A nanobody on a greasy strand edge: questions and answers

How does a binder hold a surface that is oily in the middle and polar at the rim? The site here offers strands lined with valine, isoleucine, leucine and phenylalanine, bordered by loops rich in serine, threonine and lysine. A good partner has to bury carbon against the first part without leaving polar groups unsatisfied, and find hydrogen bonds along the second.

The target is a C40 family peptidase from Terrisporobacter mayombei, possibly one domain of it. The binder is a nanobody, a single antibody domain that makes contact largely through three loops, CDR1, CDR2 and CDR3. Every structure and every change in binding described here is a computer prediction, not a laboratory measurement. Residues are numbered straight along each chain as shown, not by an antibody scheme.

Target sequence: MKHKVQTPRVSRDQYKVGKSVSKSNLQPGDLIFSSTRSDGTVTHVGIYVGNSQMIHAPNSKSVVKKVDINNSYWNSVYVGAKRIL

Starting binder sequence: QVQLQESGGGLVQAGGSLRLSCTVSGRTSDIVMMGWFRQAAGKGREFVAAMGRSGSNAYHTDSVKGRFTISKDSAKNTMYLQMNSLKPEDTAVYYCAHLSTRRVGGRLEVWFNWGQGTQVTVSS

Modelled complex:
Amino acid sequence: MKHKVQTPRVSRDQYKVGKSVSKSNLQPGDLIFSSTRSDGTVTHVGIYVGNSQMIHAPNSKSVVKKVDINNSYWNSVYVGAKRIL
Amino acid sequence: QVQLQESGGGLVQAGGSLRLSCTVSGRTSDIVMMGWFRQAAGKGREFVAAMGRSGSNAYHTDSVKGRFTISKDSAKNTMYLQMNSLKPEDTAVYYCAHLSTRRVGGRLEVWFNWGQGTQVTVSS
């Protein structure tokens, strides 16, 4: 049986889609949301790929990069994660 | 928005090959990454491979490294998953997916979606 999964369009509350996932329970394919703003507004999103790594593009023109989510910078900007079912 | 359509699935014997295609239409300029996920019967969806919009910096999960290759034909807005040396464990519905973003008024709008899926069945 084929499954069709539609995710809602993210707008004002851009990280509320999907099921919340704690950092310790990340699985490949989970979305990771980060903020560089003091008010916590999400400014970046990446995809977890295992082994404490995520892939992300800093903006739409940037090359995709693979980074360690537990280094001091990425840990400091981490907001949360979502699993899209 | 972005529409995705997978094709190329089917029944293949172990050791064989398949090439999956994902045609992409709509607002493709906001896409930052594309990839493949799969879901076997009775299991959760798992990540297979991803690459940037340009097709560079591809990443493949460990269980498919050396056997699967994600790629893109920019002229046709088509992403591929070349699957070689297939095993019964690769049997699943395969979904292509996109991650798209746009910055609006200091906020990041994020879309993540996948298509309807294509069945791959690998017989022993």
């Amino acid at each position: 049986m084929k499954h069709k999964v539609q995710t809602p369009r993210v707008s004002r509350d851009q990280y509320k889609v999907g099921k919340s996932v704690s950092k310790s329970n990340l699985q490949p394919g989970d979305l990771i949301f980060s903020s560089t703003r003091s008010d916590g507004t999400v400014t970046h999103v990446g995809i977890y790929v295992g082994n404490s790594q995520m892939i992300h593009a800093p903006n739409s023109k940037s090359v995709v990069k693979k980074v360690d989510i537990n280094n001091s910078y990425w840990n400091s900007v981490y907001v949360g994660a979502k699993r899209i079912l | 928005q972005v529409q995705l359509q997978e094709s190329g699935g089917g029944l293949v014997q172990a050791g064989g090959s398949l090439r999956l295609s994902c045609t992409v239409s709509g607002r493709t300029s906001d896409i930052v990454m594309m990839g493949w996920f799969r879901q076997a019967a009775g299991k959760g969806r798992e990540f297979v491979a991803a690459m940037g919009r340009s097709g560079s910096n591809a990443y493949h999960t460990d269980s498919v490294k050396g056997r699967f290759t994600i790629s893109k034909d920019s002229a046709k807005n088509t992403m591929y998953l070349q699957m070689n040396s297939l095993k019964p464990e690769d049997t699943a519905v395969y979904y292509c997916a996109h991650l798209s973003t746009r910055r609006v008024g200091g906020r990041l709008e994020v879309w993540f979606n996948w298509g309807q899926g294509t069945q791959v069945t690998v017989s022993s």

In the starting model, binder Met33 (CDR1) sits against target Ile47, Ile55, His56 and Val64. Binder Leu99, Leu108, Val110 and Phe112 (CDR3) cover the strands around target Leu31, Phe33 and Val45, while binder Arg103 hydrogen-bonds to the backbone of target Thr43. This design is the first reference, and each step changes the current one.

Problem. The first step joins three mutations. Met33 lies on the oily patch just described, Ser56 (CDR2) only grazes target Val63, and Glu109 (CDR3) has no lasting contact. Rate p.Met33Ile/p.Ser56Gly/p.Glu109Asp as a modification to the binder's binding.

Solution. Beneficial, most likely, and the triple mutant becomes the reference. Ile33 keeps all four of Met33's contacts, Gly56 touches nothing steadily, and Asp109 forms a salt bridge with target Arg9. That new pairing of opposite charges may help, but the three mutations are not separated.

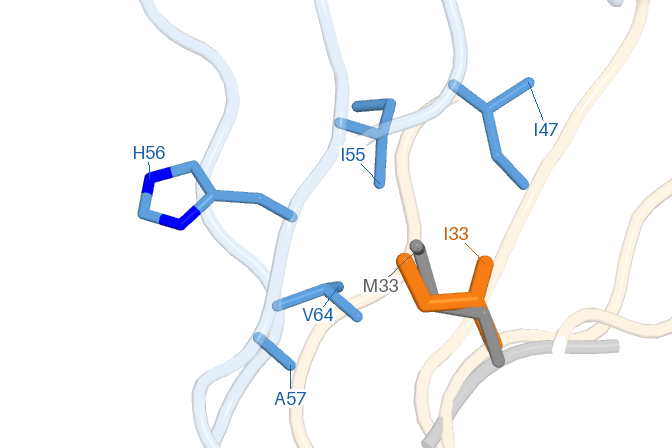
Close-up of p.Met33Ile, with the old side chain gray, the new one orange, and target Ile47, Ile55, His56, Ala57 and Val64 blue. Each close-up shows one of several predicted models, with close polar atoms joined by dashes; a bond that most other predictions lack is treated as absent in the text.

Problem. Now both CDR3 residues beside target Arg9 change. Asp109 holds it by a salt bridge and Trp111 packs against it. How is binding affected by p.Asp109Glu/p.Trp111Asp?

Solution. It isn't, really, according to the prediction, so the reference stays. Glu109 merely brushes target Gln14, and Asp111 finds no steady partner. Both contacts with Arg9 vanish at no clear cost, which suggests that they contribute little.

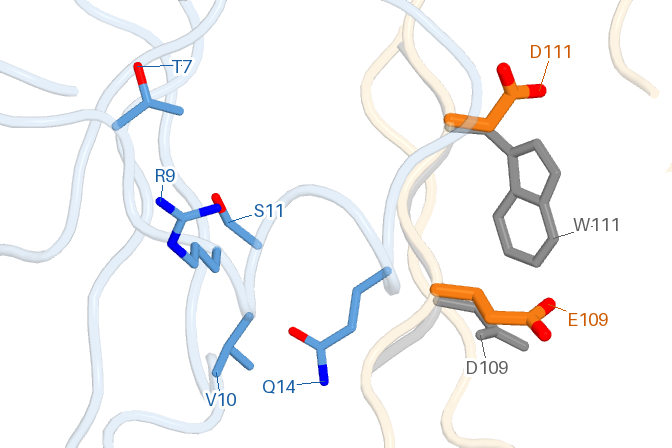
Close-up of p.Asp109Glu/p.Trp111Asp, with target Thr7, Arg9, Val10, Ser11 and Gln14.

Problem. Two oily CDR3 residues turn polar. Leu108 packs on target His44 and Val45, and Phe112 on Leu31, Ile47 and Ile84. How does the p.Leu108His/p.Phe112Arg variant compare with the reference in its affinity for the target?

Solution. It is predicted to fall short, and the reference is kept. His108 makes only slight contact with target Val42 and Val45. Arg112 still packs on Leu31 and Ile84 and gains hydrogen bonds to the backbone of Gly29 and Ile84. Those bonds apparently don't repay placing polar, potentially charged groups on an oily surface.

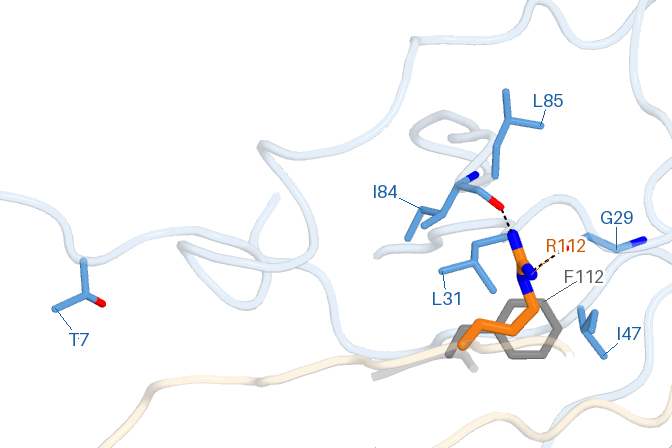
Close-up of p.Phe112Arg, with target Thr7, Gly29, Leu31, Ile47, Ile84 and Leu85.

Problem. Arg53 (CDR2) packs on target Ser60, and Val110 (CDR3) on target Val45. Give a verdict on p.Arg53Tyr/p.Val110Leu: tighter, looser, or the same binding?

Solution. The same, by prediction, and the reference does not move. Tyr53 loses its steady contact. Leu110 reaches target Val5, Thr7, Phe33 and Val45, and its backbone bonds to that of Gln6. Elsewhere, Ile33 lets go of His56 and Tyr59 of Val64, so gains and losses may simply cancel.

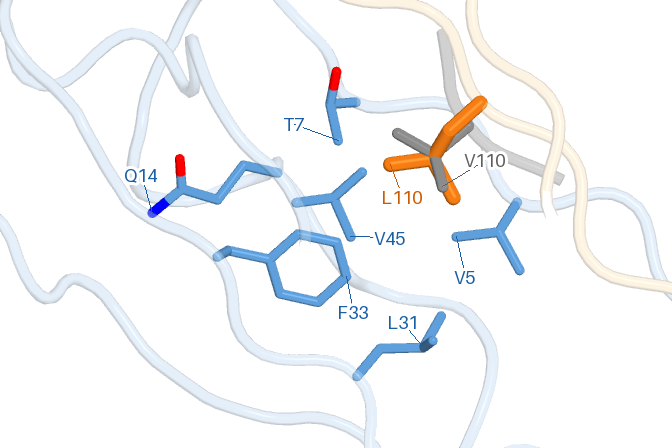
Close-up of p.Val110Leu, with target Val5, Thr7, Gln14, Leu31, Phe33 and Val45.

Problem. Consider two residues at the edge of the contact. Ile31 (CDR1) grazes target Ser60, and Asn113 (CDR3) grazes target Thr7. Rate p.Ile31Tyr/p.Asn113Ser as a modification to the binder's binding.

Solution. Neutral, most likely, and the reference carries on unchanged. Tyr31 has no steady contact, while Ser113 lightly touches target Val5 and Gln6. With so little contact before or after, there is probably little to win or lose here.

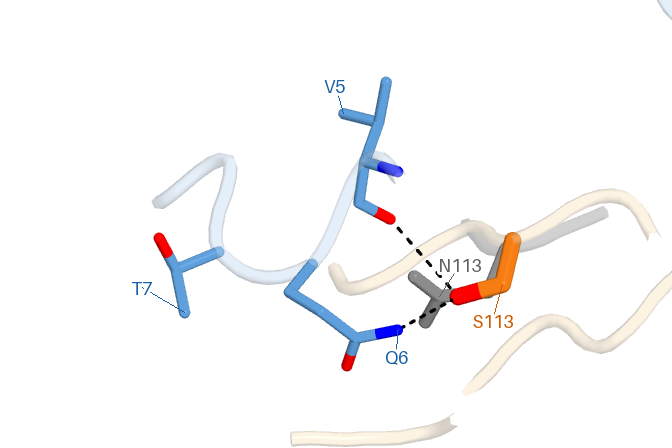
Close-up of p.Asn113Ser, with target Val5, Gln6 and Thr7.

Problem. Leu99 (CDR3) packs on target Val45 and Ile47, in the oily center. Its neighbor Arg102 touches nothing steadily. How is binding affected by p.Leu99Glu/p.Arg102Ala?

Solution. Negatively, and the predicted loss is large, so the reference stands. Glu99 keeps Val45 but loses Ile47, and the whole pose shifts. Ala102 is as idle as Arg102 was. The contacts therefore point toward Glu99, whose negative charge is poorly suited to an oily surface, though the pair is not tested apart.

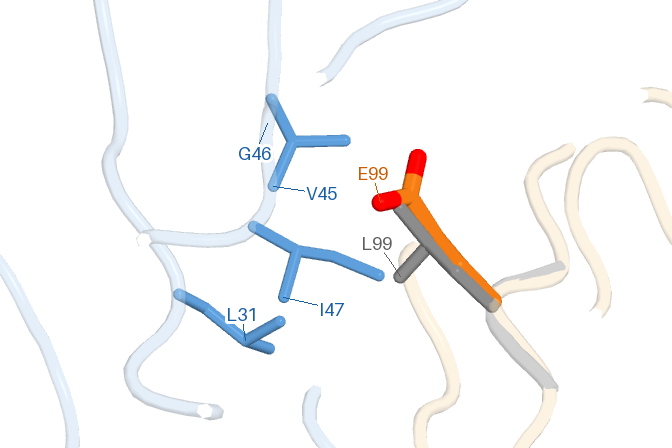
Close-up of p.Leu99Glu, with target Leu31, Val45, Gly46 and Ile47.

Problem. Attention turns to CDR2 and the polar rim. The backbone of Ser54 bonds to that of target Ser60, and the residue packs on Lys61. Ala58 has no steady contact. How does the p.Ser54Arg/p.Ala58Thr variant compare with the reference in affinity?

Solution. It is predicted to outperform the reference, and takes its place. The side chain of Arg54 hydrogen-bonds to the backbone of Ser60 and packs on both Lys61 and Ser62, while Thr58 just grazes Lys66. Arginine's length and polarity plausibly suit this rim, even with a lysine nearby, though Thr58 may also play a part.

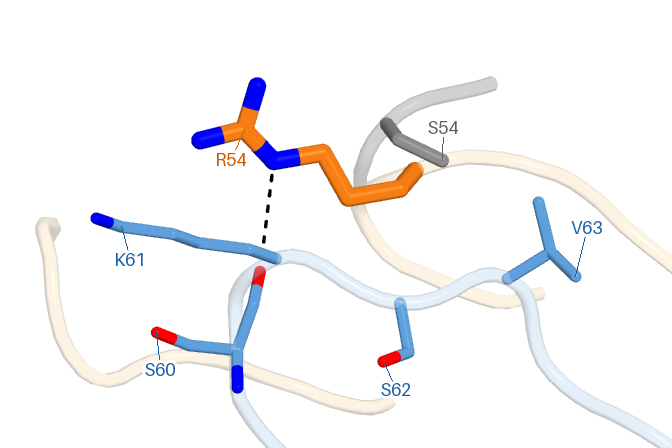
Close-up of p.Ser54Arg, with target Ser60, Lys61, Ser62 and Val63.

Problem. Two arginines are now replaced together. Arg54 (CDR2) has the contacts just described, and Arg103 (CDR3) hydrogen-bonds to the backbone of target Thr43. Give a verdict on p.Arg54Ile/p.Arg103Lys: tighter, looser, or the same?

Solution. Looser, says the model, and the reference is retained. Ile54 packs only on Lys61, and Lys103 has no steady contact. Binder Arg53 picks up a hydrogen bond to Ser60's backbone, yet this does not rescue the variant. An isoleucine side chain cannot hydrogen-bond, which may be part of the cost.

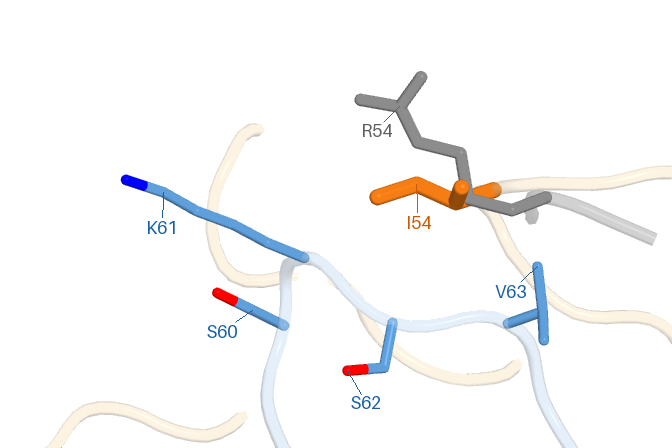
Close-up of p.Arg54Ile, with target Ser60, Lys61, Ser62 and Val63.

Problem. Arg54 changes again, this time with Ala50 (CDR2), which grazes target Ile55, and Gly106 (CDR3), which grazes Arg37, Thr41 and Thr43. Rate p.Ala50Ile/p.Arg54Met/p.Gly106Ser as a modification to the binder's binding.

Solution. Harmful, most likely, and by a wide margin; the reference remains. Ile50 does pack on Ile55, but Met54 scarcely meets Ser60, and Ser106 makes only slight contacts. The backbone bond between binder Gly55 and target Val64 is also lost. Losing polar contacts at the rim may outweigh the added oily one.

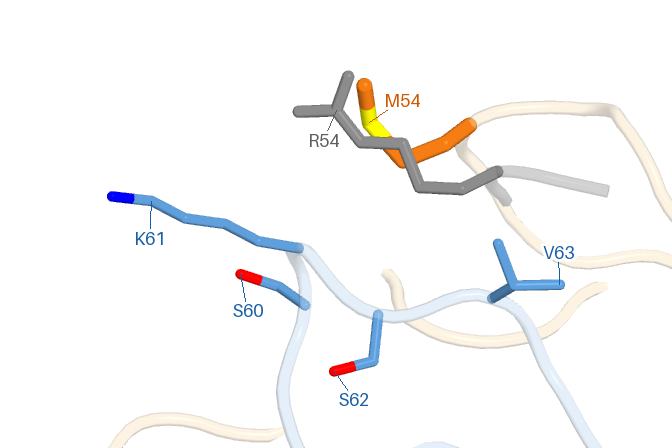
Close-up of p.Arg54Met, with target Ser60, Lys61, Ser62 and Val63.

Problem. Gly56 (CDR2) lightly touches target Val63 and Val64, and Arg103 holds the backbone of Thr43. How is binding affected by p.Gly56Pro/p.Arg103Phe?

Solution. Negatively, by prediction, and the reference is unchanged. Phe103 packs on Thr43 but gives up the hydrogen bond, and Pro56 only skims Val63. Arg54, though not mutated, loses its bond to Ser60 as the pose shifts. Exchanging a polar contact for an aromatic one seems a poor trade here, but either mutation could be responsible.

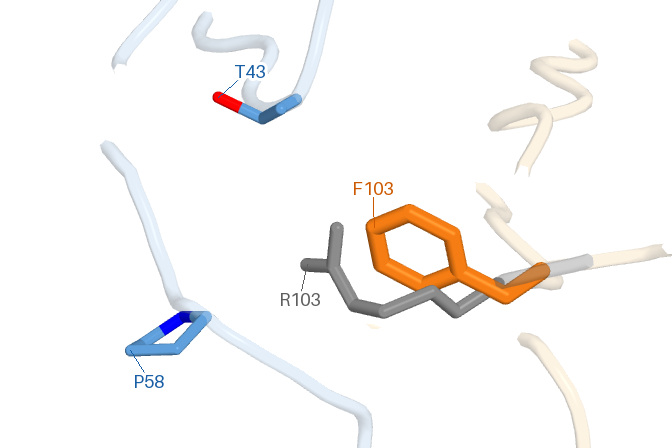
Close-up of p.Arg103Phe, with target Thr43 and Pro58.

Problem. Gly106 grazes Arg37, Thr41 and Thr43 of the target, and Val110 packs on Phe33 and Val45. How does the p.Gly106Glu/p.Val110Tyr variant compare with the reference?

Solution. It is expected to bind less well, so the reference holds. Glu106 does gain a salt bridge with target Arg37. Tyr110 packs on Leu31 and Phe33 but leaves Val45, and binder Phe47 (framework) comes away from Pro28 and Gly29. The larger side chain at 110 may disturb the fit, and the new salt bridge does not make up for it.

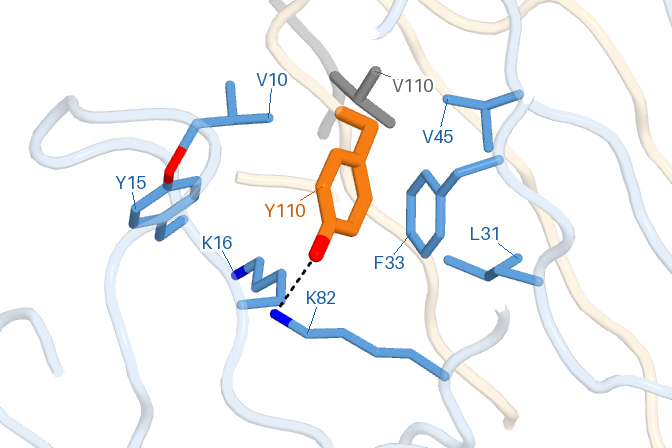
Close-up of p.Val110Tyr, with target Val10, Tyr15, Lys16, Leu31, Phe33, Val45 and Lys82.

Problem. Both mutations now enlarge the oily center of CDR3. Leu99 packs on target Leu31, Val45 and Ile47, and Val110 on Phe33 and Val45. Give a verdict on p.Leu99Trp/p.Val110Tyr: tighter, looser, or the same?

Solution. Looser, in the prediction, and the reference survives. Trp99 keeps only Ile47. Tyr110 holds Phe33 and Val45 and adds Tyr15, but Arg54 loses Ser62 and framework Trp114 loses Leu85. Greater bulk does not mean greater contact, and these side chains are possibly too large for the space.

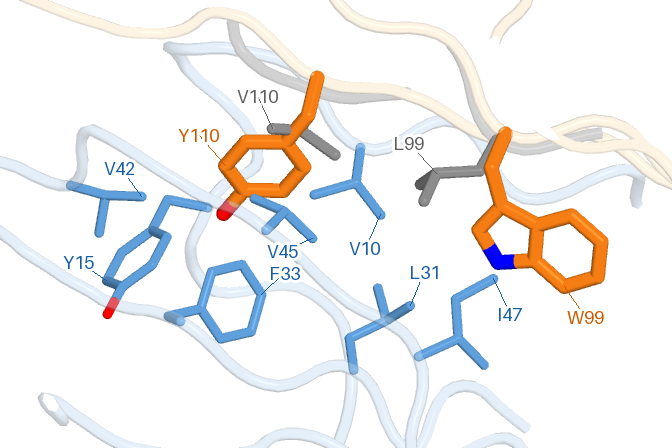
Close-up of p.Leu99Trp/p.Val110Tyr, with target Val10, Tyr15, Leu31, Phe33, Val42, Val45 and Ile47.

Problem. Leu108 packs on target Thr43, His44 and Val45, and its backbone bonds to that of Val42. Gly56 grazes Val63 and Val64, and Asp109 now has no steady contact. Rate p.Gly56Leu/p.Leu108Arg/p.Asp109Glu as a modification to the binder's binding.

Solution. Harmful, most likely, and severely so; the reference stays. Arg108 only skims Thr7, Val10, Thr43 and Pro58, Leu56 contacts nothing steadily, and Glu109 lightly touches Val5 and Gln6. Replacing an oily side chain with a charged one probably costs packing, though the three mutations cannot be separated.

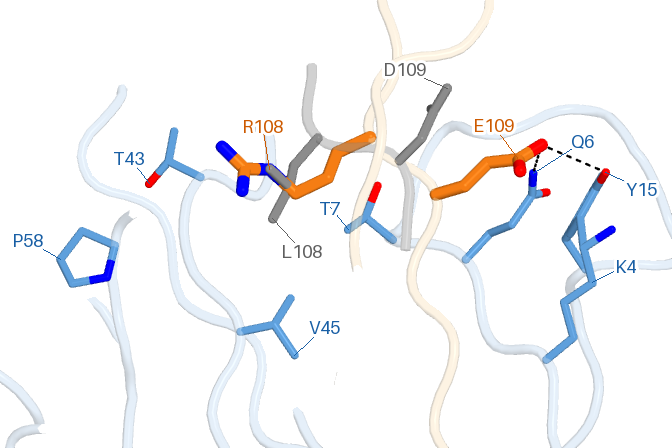
Close-up of p.Leu108Arg/p.Asp109Glu, with target Lys4, Gln6, Thr7, Tyr15, Thr43, Val45 and Pro58.

Problem. Gly52 (CDR2) grazes target Val64, Arg103 bonds to Thr43's backbone, and Arg107 (CDR3) grazes Thr41 and Val42. How is binding affected by p.Gly52Val/p.Arg103Lys/p.Arg107Phe?

Solution. Very negatively, the model suggests, and the reference is kept. Val52 packs on Val64 and Phe107 on Thr41, yet Lys103 has no steady contact. Two gains in packing sit beside a large loss, so the local contacts alone don't explain the result; the shifted pose may matter more.

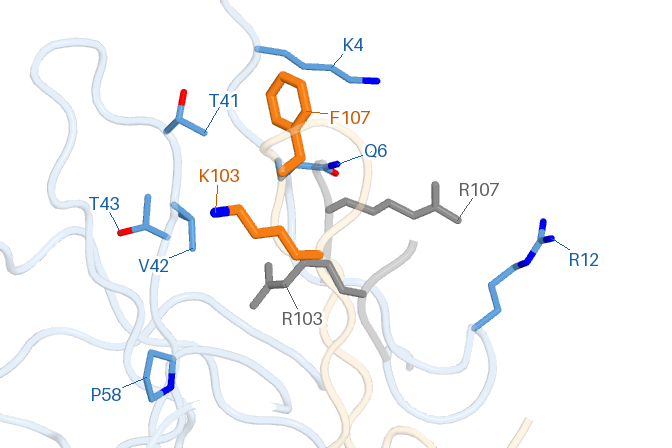
Close-up of p.Arg103Lys/p.Arg107Phe, with target Lys4, Gln6, Arg12, Thr41, Val42, Thr43 and Pro58.

Problem. Three earlier positions are revisited. Ile33 packs on target Ile47, Ile55 and Val64, Arg54 grips the Ser60 rim, and Asp109 is idle. How does the p.Ile33Met/p.Arg54Ser/p.Asp109Glu variant compare with the reference?

Solution. It is predicted to fall far short, and the reference stands. Met33 keeps its oily contacts and adds His56, while Glu109 stays idle. Ser54 only grazes Ser62. The clearest local loss is therefore at 54, where serine is too short to replace arginine's reach, but the combination leaves room for doubt.

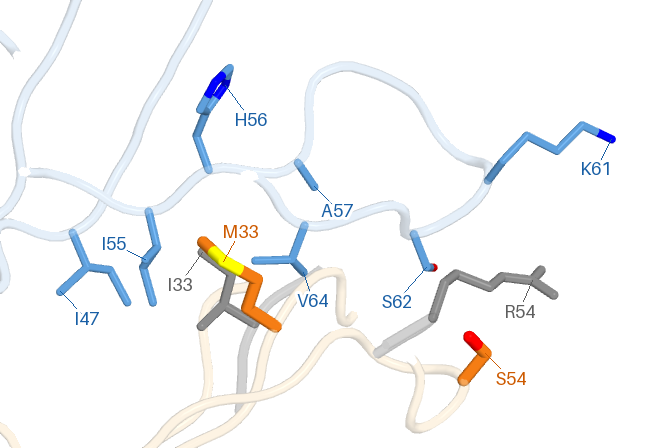
Close-up of p.Ile33Met/p.Arg54Ser, with target Ile47, Ile55, His56, Ala57, Lys61, Ser62 and Val64.

Problem. Gly52 grazes Val64, Tyr59 (CDR2) packs on Val49, and Gly106 grazes Arg37, Thr41 and Thr43. Give a verdict on p.Gly52Leu/p.Tyr59Arg/p.Gly106Phe: tighter, looser, or the same?

Solution. Much looser, by prediction, and the reference is not replaced. Leu52 packs on Val49, Arg59 hydrogen-bonds to target Gln27, and Phe106 packs on Ser60. Meanwhile, Ile33 loses Ile55 and Val64. The new side chains may be too bulky to leave the original oily contact in place.

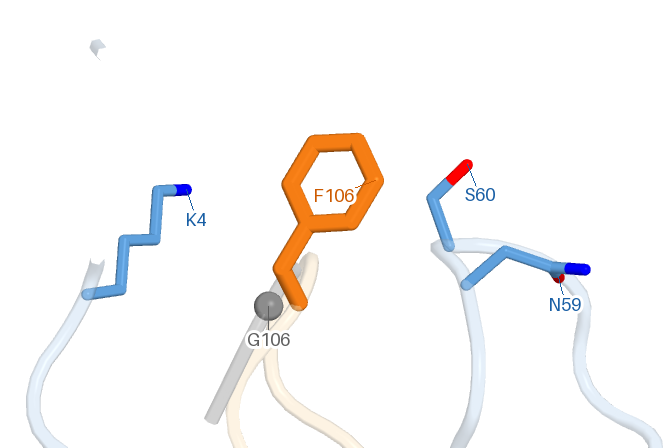
Close-up of p.Gly106Phe, with the old binder laid onto the new pose and target Lys4, Asn59 and Ser60.

The best design overall is thus the reference that gained Arg54 and Thr58, on top of Ile33, Gly56 and Asp109. It is predicted to bind far better than the starting design.

Best binder sequence: QVQLQESGGGLVQAGGSLRLSCTVSGRTSDIVIMGWFRQAAGKGREFVAAMGRRGGNTYHTDSVKGRFTISKDSAKNTMYLQMNSLKPEDTAVYYCAHLSTRRVGGRLDVWFNWGQGTQVTVSS

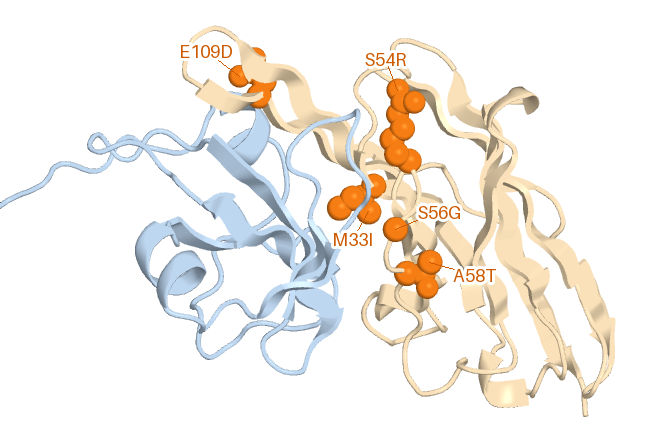
The whole final complex, with the target pale blue, the binder pale orange, and side chains that differ from the start shown as orange spheres.

What does this target want from a binder? The predictions favor an oily center. Leucine at 99 and 108, valine at 110 and phenylalanine at 112 cover the strands, and polar or charged replacements at 99, 108 and 112 all fare worse. At 110, leucine appears tolerable, while tyrosine accompanies a loss both times. Isoleucine at 33 suits the patch formed by target Ile47, Ile55 and Val64, though methionine makes similar contacts.

At the rim, the predictions favor arginine at 54, reaching the backbone of Ser60, and arginine at 103, reaching that of Thr43. Every replacement tried for either one accompanies a loss, including lysine at 103. Small residues seem best at 50, 52, 56 and 106, since every larger side chain tried there belongs to a weaker variant. Positions 31, 53, 111 and 113 look more forgiving. Most of these mutations came in combinations, so each lesson is a lead to test singly, not a settled rule.